Mutating a minibinder against an S24 family peptidase

The target is an S24 family peptidase from Vibrio tasmaniensis, possibly a single domain of it.

Target sequence: MHKQYLSMNFFPITVDASITNFESPALDYAESNISIDELLIDDPNSMFFVRVSGDSMQGLRIFESDILVVNRKRLPEHLSIVVANYNGAFVVKRLNRHIPALVSIDYFGRESVVPITEDDTLQIEGVVTSTIRALVPEGFRL

Starting minibinder: SALEAVVQFLVSEAQEEVARAHPGVELRTRAELSEDGRELRIEVNDARFRFEIDDEGDGTFDVRRL

Predicted structure:
Amino acid sequence: MHKQYLSMNFFPITVDASITNFESPALDYAESNISIDELLIDDPNSMFFVRVSGDSMQGLRIFESDILVVNRKRLPEHLSIVVANYNGAFVVKRLNRHIPALVSIDYFGRESVVPITEDDTLQIEGVVTSTIRALVPEGFRL
Amino acid sequence: SALEAVVQFLVSEAQEEVARAHPGVELRTRAELSEDGRELRIEVNDARFRFEIDDEGDGTFDVRRL
Repeated sequence: MHKQYLSMNFFPITVDASITNFESPALDYAESNISIDELLIDDPNSMFFVRVSGDSMQGLRIFESDILVVNRKRLPEHLSIVVANYNGAFVVKRLNRHIPALVSIDYFGRESVVPITEDDTLQIEGVVTSTIRALVPEGFRL
Repeated sequence: SALEAVVQFLVSEAQEEVARAHPGVELRTRAELSEDGRELRIEVNDARFRFEIDDEGDGTFDVRRL
């Protein structure tokens, strides 16, 4: 699919759920534009997308069917959310660099800790920089 | 050991919580693991923490604060 980037208005104000009158800044900011690719993609050659399966990371607001934006060249730091190959399985977890360990946090805030031992094979594929979630019932058209 | 790594993880979590509440304060930590390895009690300054540790048998440890 050949894609044309869409440049769209950006309203640089905060929305509160209790606000009933919303003044559009588009009249004041006609020159203010945003492209989703510019917002989310640092370098398309370094980045890729994966779809989330499972619910073990809901405590970090990562949900089933989310699309993760992953950067291969970003160095994983302590507490980075990473996509990794752990003993042949691709996982999304939070990295604890000090133990070291992979950590997940469920919807109720309960943690599961996987210490990384010398017997493990771990390859970090990239750092998750964003998640994208469809809030319509049909989801994404991928 | 993997259990020792989990204890270290939980001690660090407790220390970070106290450090956030009291920035710049020196932290003094004591920790005691039960004989069966299923309960960890931590004291950081005046704060007390209790955690339950469940070894799932596949390299995963589920932990929760009591």

All structures and outcomes here are computed, with each verdict resting on how a predicted interface scores and none on a laboratory measurement.

What does p.Phe9Tyr do in the binder's first helix? It scores above the starting design and becomes the working design. Phe9 packs against the target's Ile99, Val103, Glu111 and Val113. Tyrosine keeps this packing and adds hydrogen bonds to the target's Arg94 and Glu111. The gain probably comes from pairing a ring that suits the nonpolar patch with a hydroxyl that reaches the charged residues beside it.

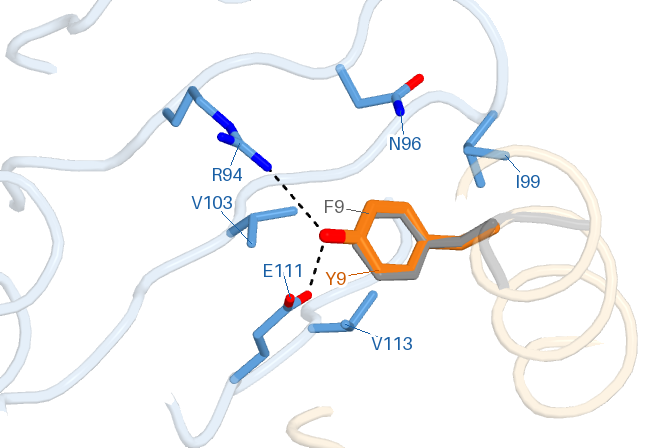
Binder p.Phe9Tyr, with the old side chain in gray, the new one in orange and target residues in blue, including Arg94, Ile99, Val103, Glu111 and Val113. Dashes in these pictures mark polar contacts in a single prediction; the description keeps to bonds found in a majority of the models.

How does p.Phe61Trp fare in the binder's fourth strand? The calculation rates it about level with the working design, which stays as it is. Both residues form a backbone hydrogen bond with the target's Val113 and rest against its Pro115. Aromatic faces generally sit well on proline rings, and the larger indole finds no new partner.

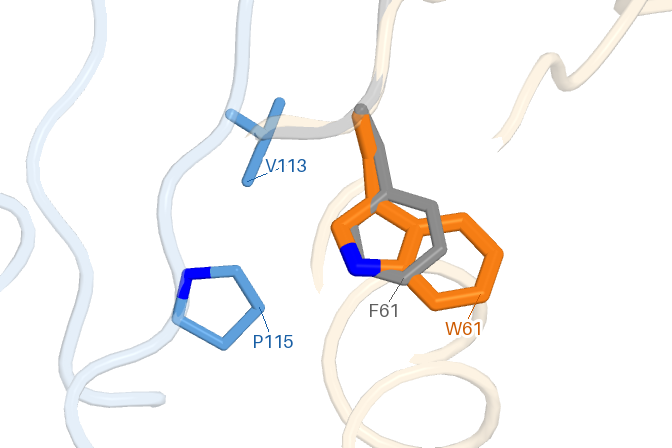
Binder p.Phe61Trp beside target Val113 and Pro115.

What follows from p.Val63Trp, further along that strand? It is predicted to be severely damaging and is dropped. Val63 makes a backbone hydrogen bond with the target's Glu111 and packs against Glu111 and Val113. With tryptophan, the complex cannot be modelled reliably, so there are no new contacts to interpret. The indole may be too bulky for a place where binder and target strands meet.

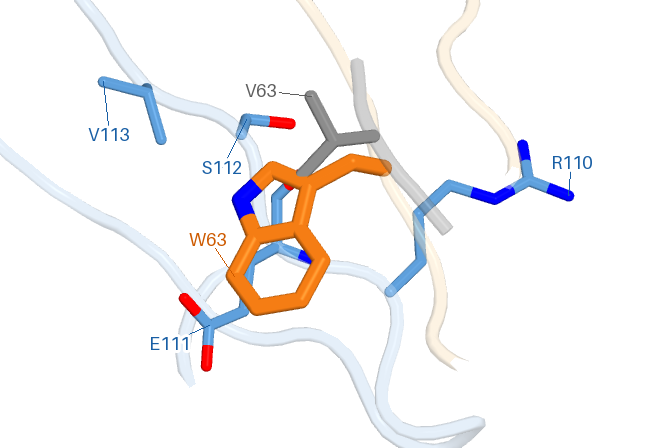
Binder p.Val63Trp with target Arg110, Glu111, Ser112 and Val113.

What about p.Phe61Tyr/p.Val63Ile, two mutations in the same strand? The pair is superior by the score, and both join the working design. Tyr61 preserves the backbone bond to the target's Val113 and the packing on Pro115. Ile63 preserves the backbone bond and packing with the target's Glu111, although the side-chain contact with Val113 disappears. These contacts do not explain the gain, and this round alone cannot assign it to either mutation.

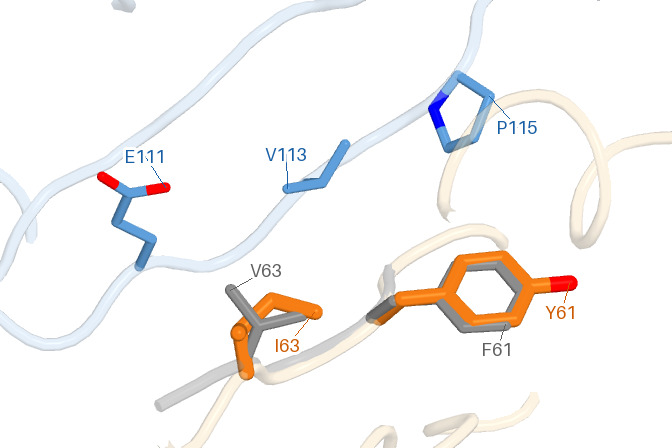
Binder p.Phe61Tyr/p.Val63Ile against target Glu111, Val113 and Pro115.

How does p.Tyr61Asn compare with the working design? It scores far below it and is rejected. Asn61 retains the backbone pairing with the target's Val113 and adds a hydrogen bond to that residue's main chain, but it no longer packs on the target's Pro115. A small polar amide seems a poor exchange for a broad ring covering the proline, even with the extra bond.

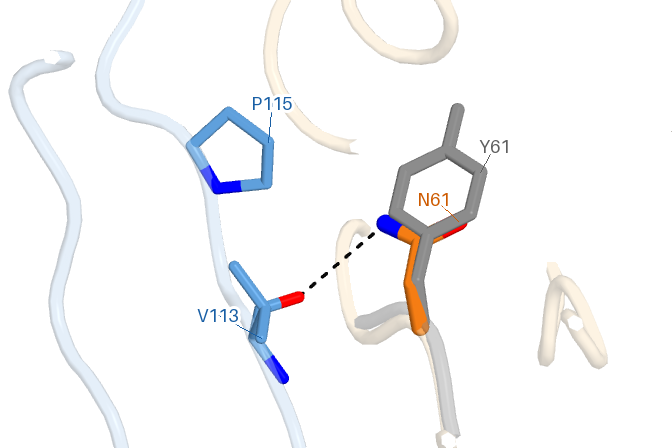
Binder p.Tyr61Asn near target Val113 and Pro115.

What happens with p.Thr60Pro, in the binder loop leading into the fourth strand? The calculation strongly disfavors it, so Thr60 remains. Threonine packs against the target's Val114, while proline touches both Val114 and Ser112. Lost packing therefore does not account for the result. Proline restricts the backbone and lacks threonine's hydroxyl, and either difference might unsettle the approach to the strand.

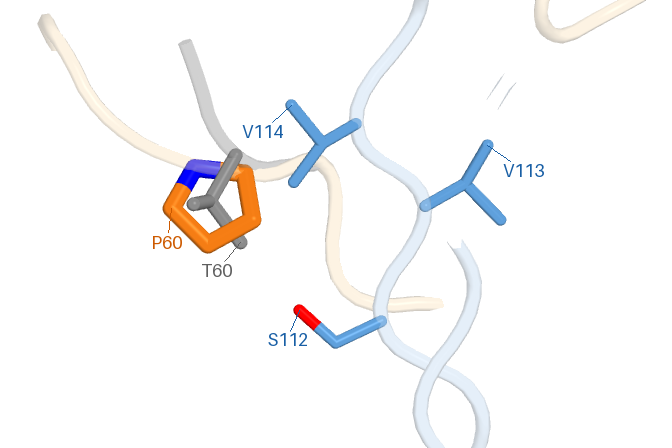
Binder p.Thr60Pro alongside target Ser112, Val113 and Val114.

What is the effect of p.Glu13Lys, a charge reversal in the first helix? It is predicted to be neutral and is not carried forward. Glu13 lies close to the target's similarly charged Glu111, and lysine turns that pairing into a salt bridge. Although this looks attractive, the score hardly responds. Water may screen the charges enough that neither the repulsion nor the attraction matters much.

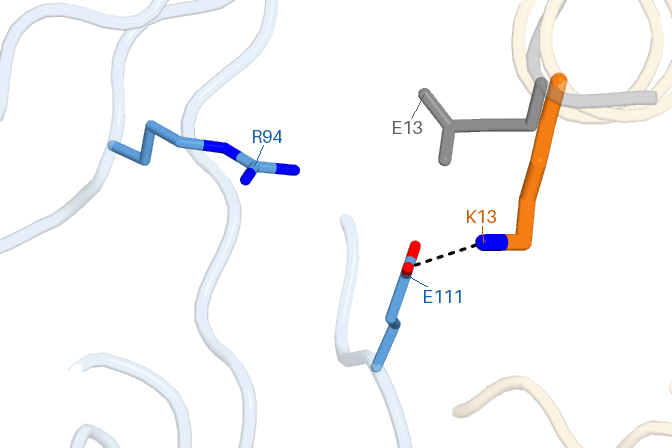
Binder p.Glu13Lys with target Arg94 and Glu111.

Where does p.Tyr9Asn leave the design? It underperforms badly in silico, and tyrosine stays. Asn9 hydrogen-bonds to the target's Asn96 and still touches Ile99, but gives up the packing on Val103, Glu111 and Val113 and the bonds to Arg94 and Glu111.

The changes spread beyond that position. Binder Ala5 and Val6 leave the target's Pro115, and binder Gln8 leaves Ile99. New contacts from binder Thr60 to target Ser112 and from binder Asp62 to target Arg110, including a salt bridge, do not compensate. The tyrosine appears to help seat the whole helix.

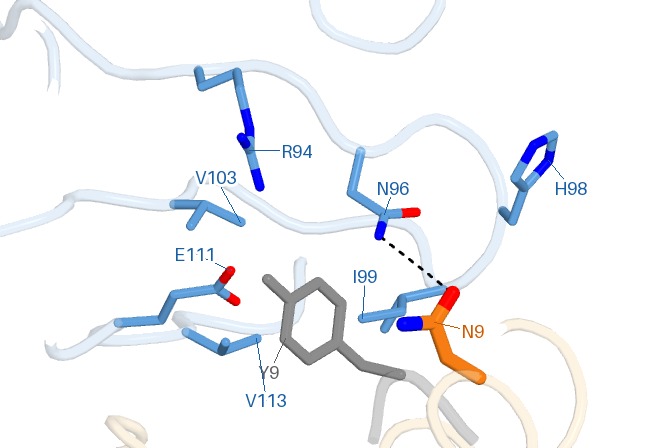
Binder p.Tyr9Asn among target residues including Arg94, Asn96, Ile99, Val103, Glu111 and Val113.

How does the loop respond to p.Thr60Met? The variant is inferior by the score, though less severely than the proline version, and is set aside. Like proline, Met60 keeps the contact with the target's Val114 and adds Ser112. The contacts again leave the decline unexplained. Since both replacements fall short, threonine's small, polar, branched side chain may suit this loop better than extra nonpolar surface does.

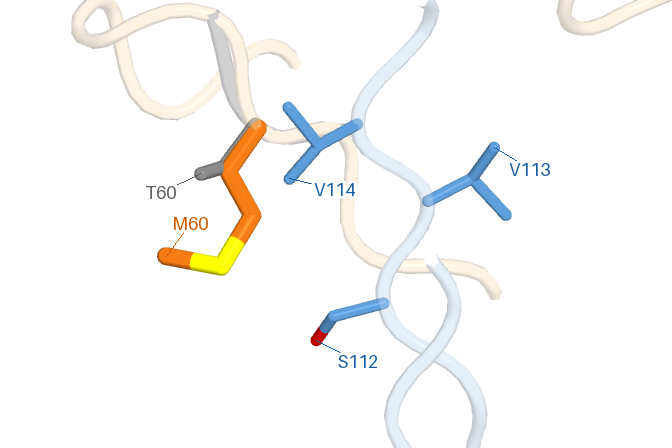
Binder p.Thr60Met next to target Ser112, Val113 and Val114.

What does the calculation make of p.Tyr61Arg? It is heavily disfavored, leaving the working design unchanged. Arg61 maintains the backbone bond with the target's Val113 but loses the packing on Pro115, as asparagine does. Size alone is evidently not enough: a long, flexible, charged side chain seems unable to replace an aromatic face.

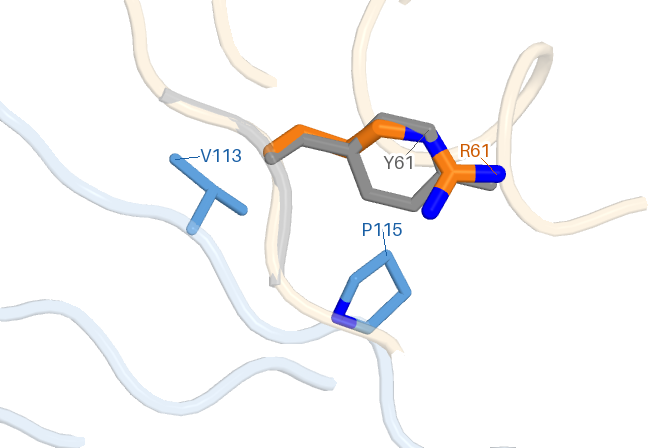
Binder p.Tyr61Arg by target Val113 and Pro115.

What comes of p.Ala5Met, near the start of the first helix? It outperforms the working design in silico and is adopted. Ala5 touches only the target's Pro115, whereas methionine reaches both Pro115 and Ile99. Its flexible, nonpolar side chain is comfortable in a helix and probably buries more of the hydrophobic surface between these target loop and strand residues.

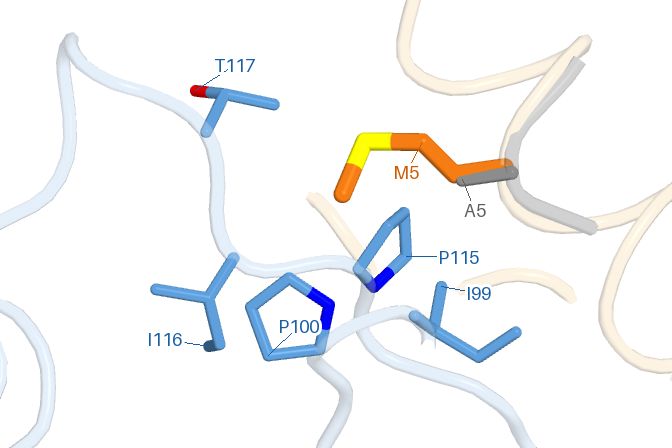
Binder p.Ala5Met with target Ile99, Pro100, Pro115, Ile116 and Thr117.

How does the helix take p.Ala2Lys/p.Tyr9Glu? The combination is predicted to be highly damaging, and neither mutation is kept. Beforehand, Ala2 only grazes the target's Pro115 and Thr117. Tyr9 packs on the target's Ile99, Val103, Glu111 and Val113 and, in the current model, hydrogen-bonds to Glu111. Afterward, no dependable binding arrangement emerges. Glutamate would put a negative charge beside Glu111 and a nonpolar patch, making it a plausible cause, but a contribution from Lys2 cannot be excluded.

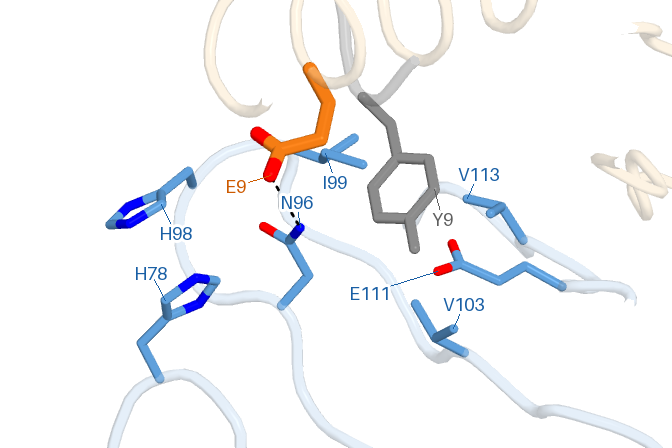
The p.Tyr9Glu mutation of the binder, with target residues including Ile99, Val103, Glu111 and Val113.

What does p.Tyr61Val do to the design? It scores well below the working design and is discarded. Val61 holds the backbone bond to the target's Val113 but does not reach Pro115. The helix contacts also rearrange. Binder Val6 trades the target's Pro115 for Val113, binder Ala2 settles on Pro115, and binder Tyr9 gains His98 while losing Val103 and its hydrogen bond to Glu111. Valine is nonpolar and well suited to strands, so the missing feature is probably the ring's breadth and reach.

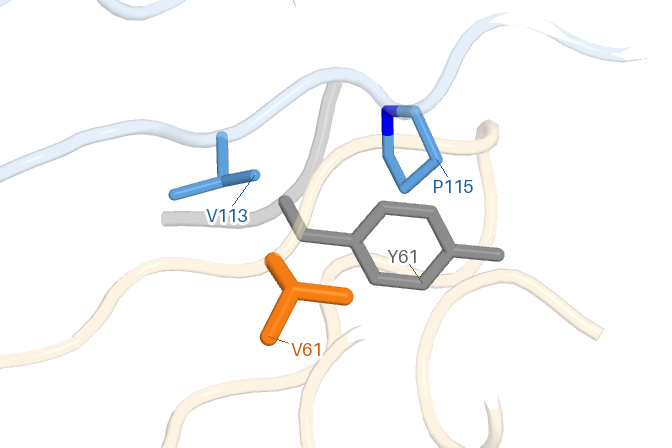
Binder p.Tyr61Val facing target Val113 and Pro115.

How does p.Gln8Tyr/p.Ile63Met fare, with one mutation in the helix and one in the strand? Together they are markedly inferior by the score, so Gln8 and Ile63 stay. Tyr8 packs on the target's Ile99 just as glutamine does. Met63 keeps the backbone bond and packing with the target's Glu111 and adds contact with Val113. Nothing in these contacts explains the drop. Losing a branched, strand-favoring residue at 63 could matter, as could added bulk at 8, but the two effects are not separated.

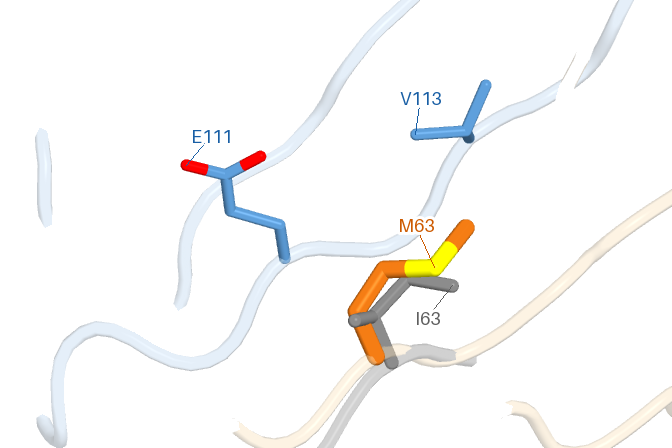
The p.Ile63Met mutation of the binder, with target Glu111 and Val113.

What does p.Tyr9Asn do now that Met5 is present? Once more it underperforms by a wide margin in silico and is not retained. Asn9 again bonds to the target's Asn96 and touches Ile99, abandoning Val103, Glu111 and Val113. Binder Met5 and Val6 both lose the target's Pro115, which binder Ala2 now contacts. Binder Ile63 shifts its packing from the target's Glu111 to Val113, and binder Arg64 comes near the similarly charged target Arg110. Methionine apparently cannot hold the helix in position without the ring at 9.

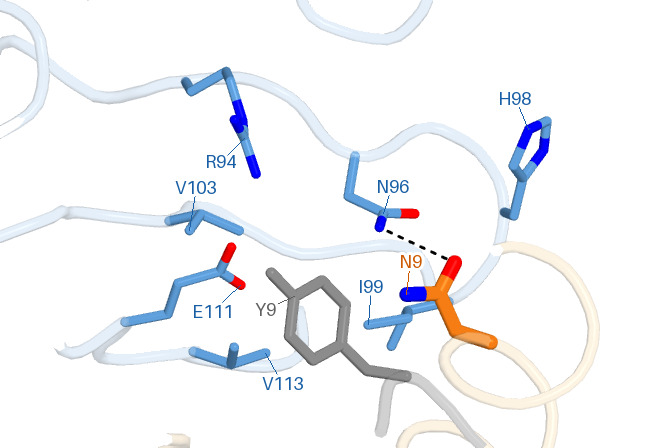
Binder p.Tyr9Asn with target residues including Asn96, Ile99, Val103, Glu111 and Val113.

What is the result of p.Tyr61Phe, which restores the starting residue? It is predicted to be tolerated, with essentially no change, and the working design keeps tyrosine. The backbone bond to the target's Val113 and the packing on Pro115 both persist, so the hydroxyl seems dispensable. This suggests that Ile63 supplied much of the earlier joint gain, although the present comparison is made with Met5 in place.

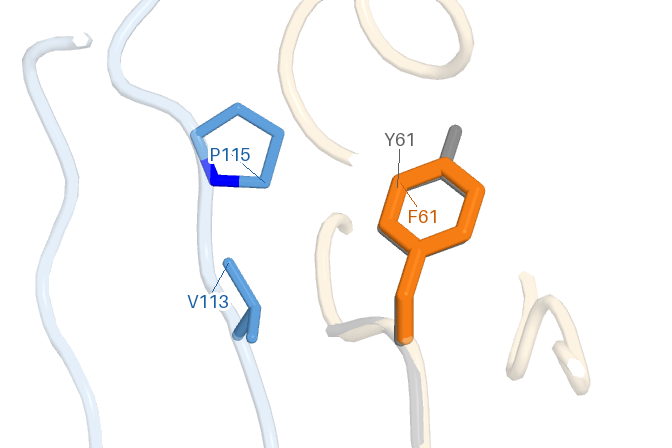
Binder p.Tyr61Phe against target Val113 and Pro115.

How does p.Tyr9His perform? It scores below the working design, though not as far below as asparagine, and is passed over. His9 hydrogen-bonds to the target's Asn96 and Glu111 and packs on Ile99 and Val113, but no longer packs on Val103 or Glu111. Binder Glu13 also gains a salt bridge with the target's Arg94. The smaller, more polar ring seems to cover only part of the patch, and the added polar contacts do not make up the difference.

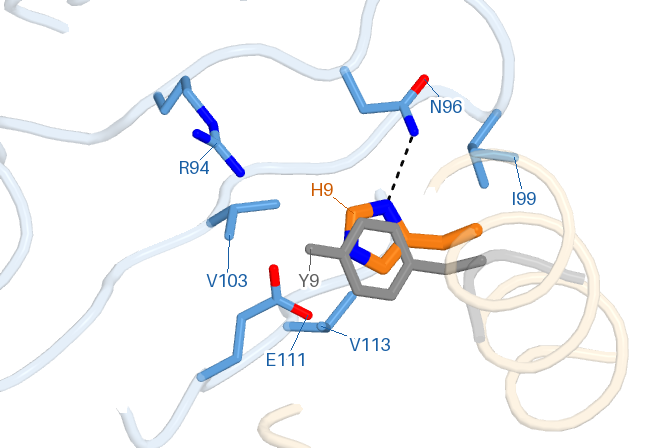
Binder p.Tyr9His amid target Arg94, Asn96, Ile99, Val103, Glu111 and Val113.

What does p.Asp62Asn change in the fourth strand? It scores on a par with the working design, so aspartate remains. Both side chains hydrogen-bond to the target's Ser112. A neutral amide can serve as a partner for serine much as a carboxylate can, and the negative charge appears unnecessary.

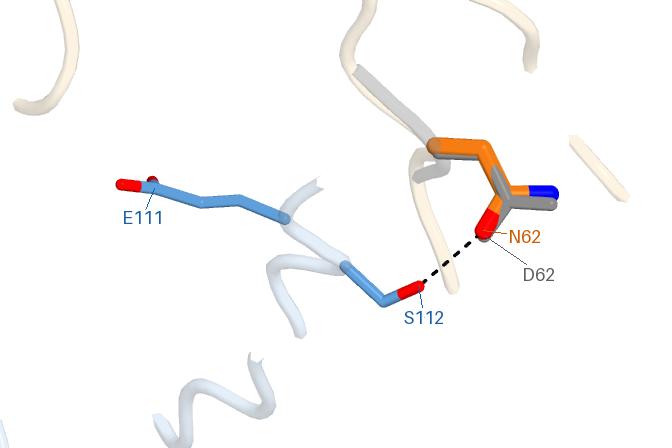
Binder p.Asp62Asn beside target Glu111 and Ser112.

The best design overall carries p.Ala5Met/p.Phe9Tyr/p.Phe61Tyr/p.Val63Ile. It scores far above the starting design, and its interface is predicted with confidence.

Final minibinder: SALEMVVQYLVSEAQEEVARAHPGVELRTRAELSEDGRELRIEVNDARFRFEIDDEGDGTYDIRRL

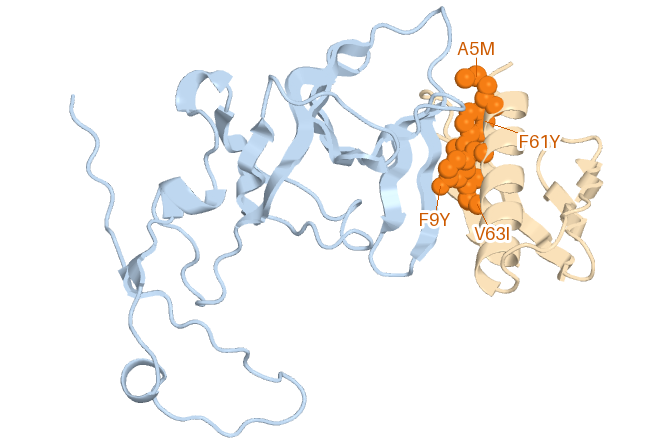
The final complex, with the target in pale blue, the binder in pale orange and the side chains that differ from the start as orange spheres.

For this target, the predictions favor a binder that pairs a strand with the target's Glu111 to Val113 segment and lays a helix across Ile99 and Pro115. Binder positions 9 and 61 appear to carry the interface. Position 9 does best with tyrosine, whose ring covers the target's Ile99, Val103 and Val113 while its hydroxyl bonds to Glu111. Position 61 needs an aromatic ring on the target's Pro115, with phenylalanine, tyrosine and tryptophan all serving.

Around these anchors, the calculations favor methionine at binder position 5 to span the target's Ile99 and Pro115, a moderately sized branched residue such as isoleucine at 63, and threonine at 60. Position 62 accepts either aspartate or asparagine opposite the target's Ser112, and the sign of the charge at 13 makes little difference.

The predictions argue against smaller polar residues at 9, nonaromatic residues at 61, tryptophan at 63, and proline or methionine at 60. In these models, an added hydrogen bond or salt bridge does not repay the loss of aromatic packing.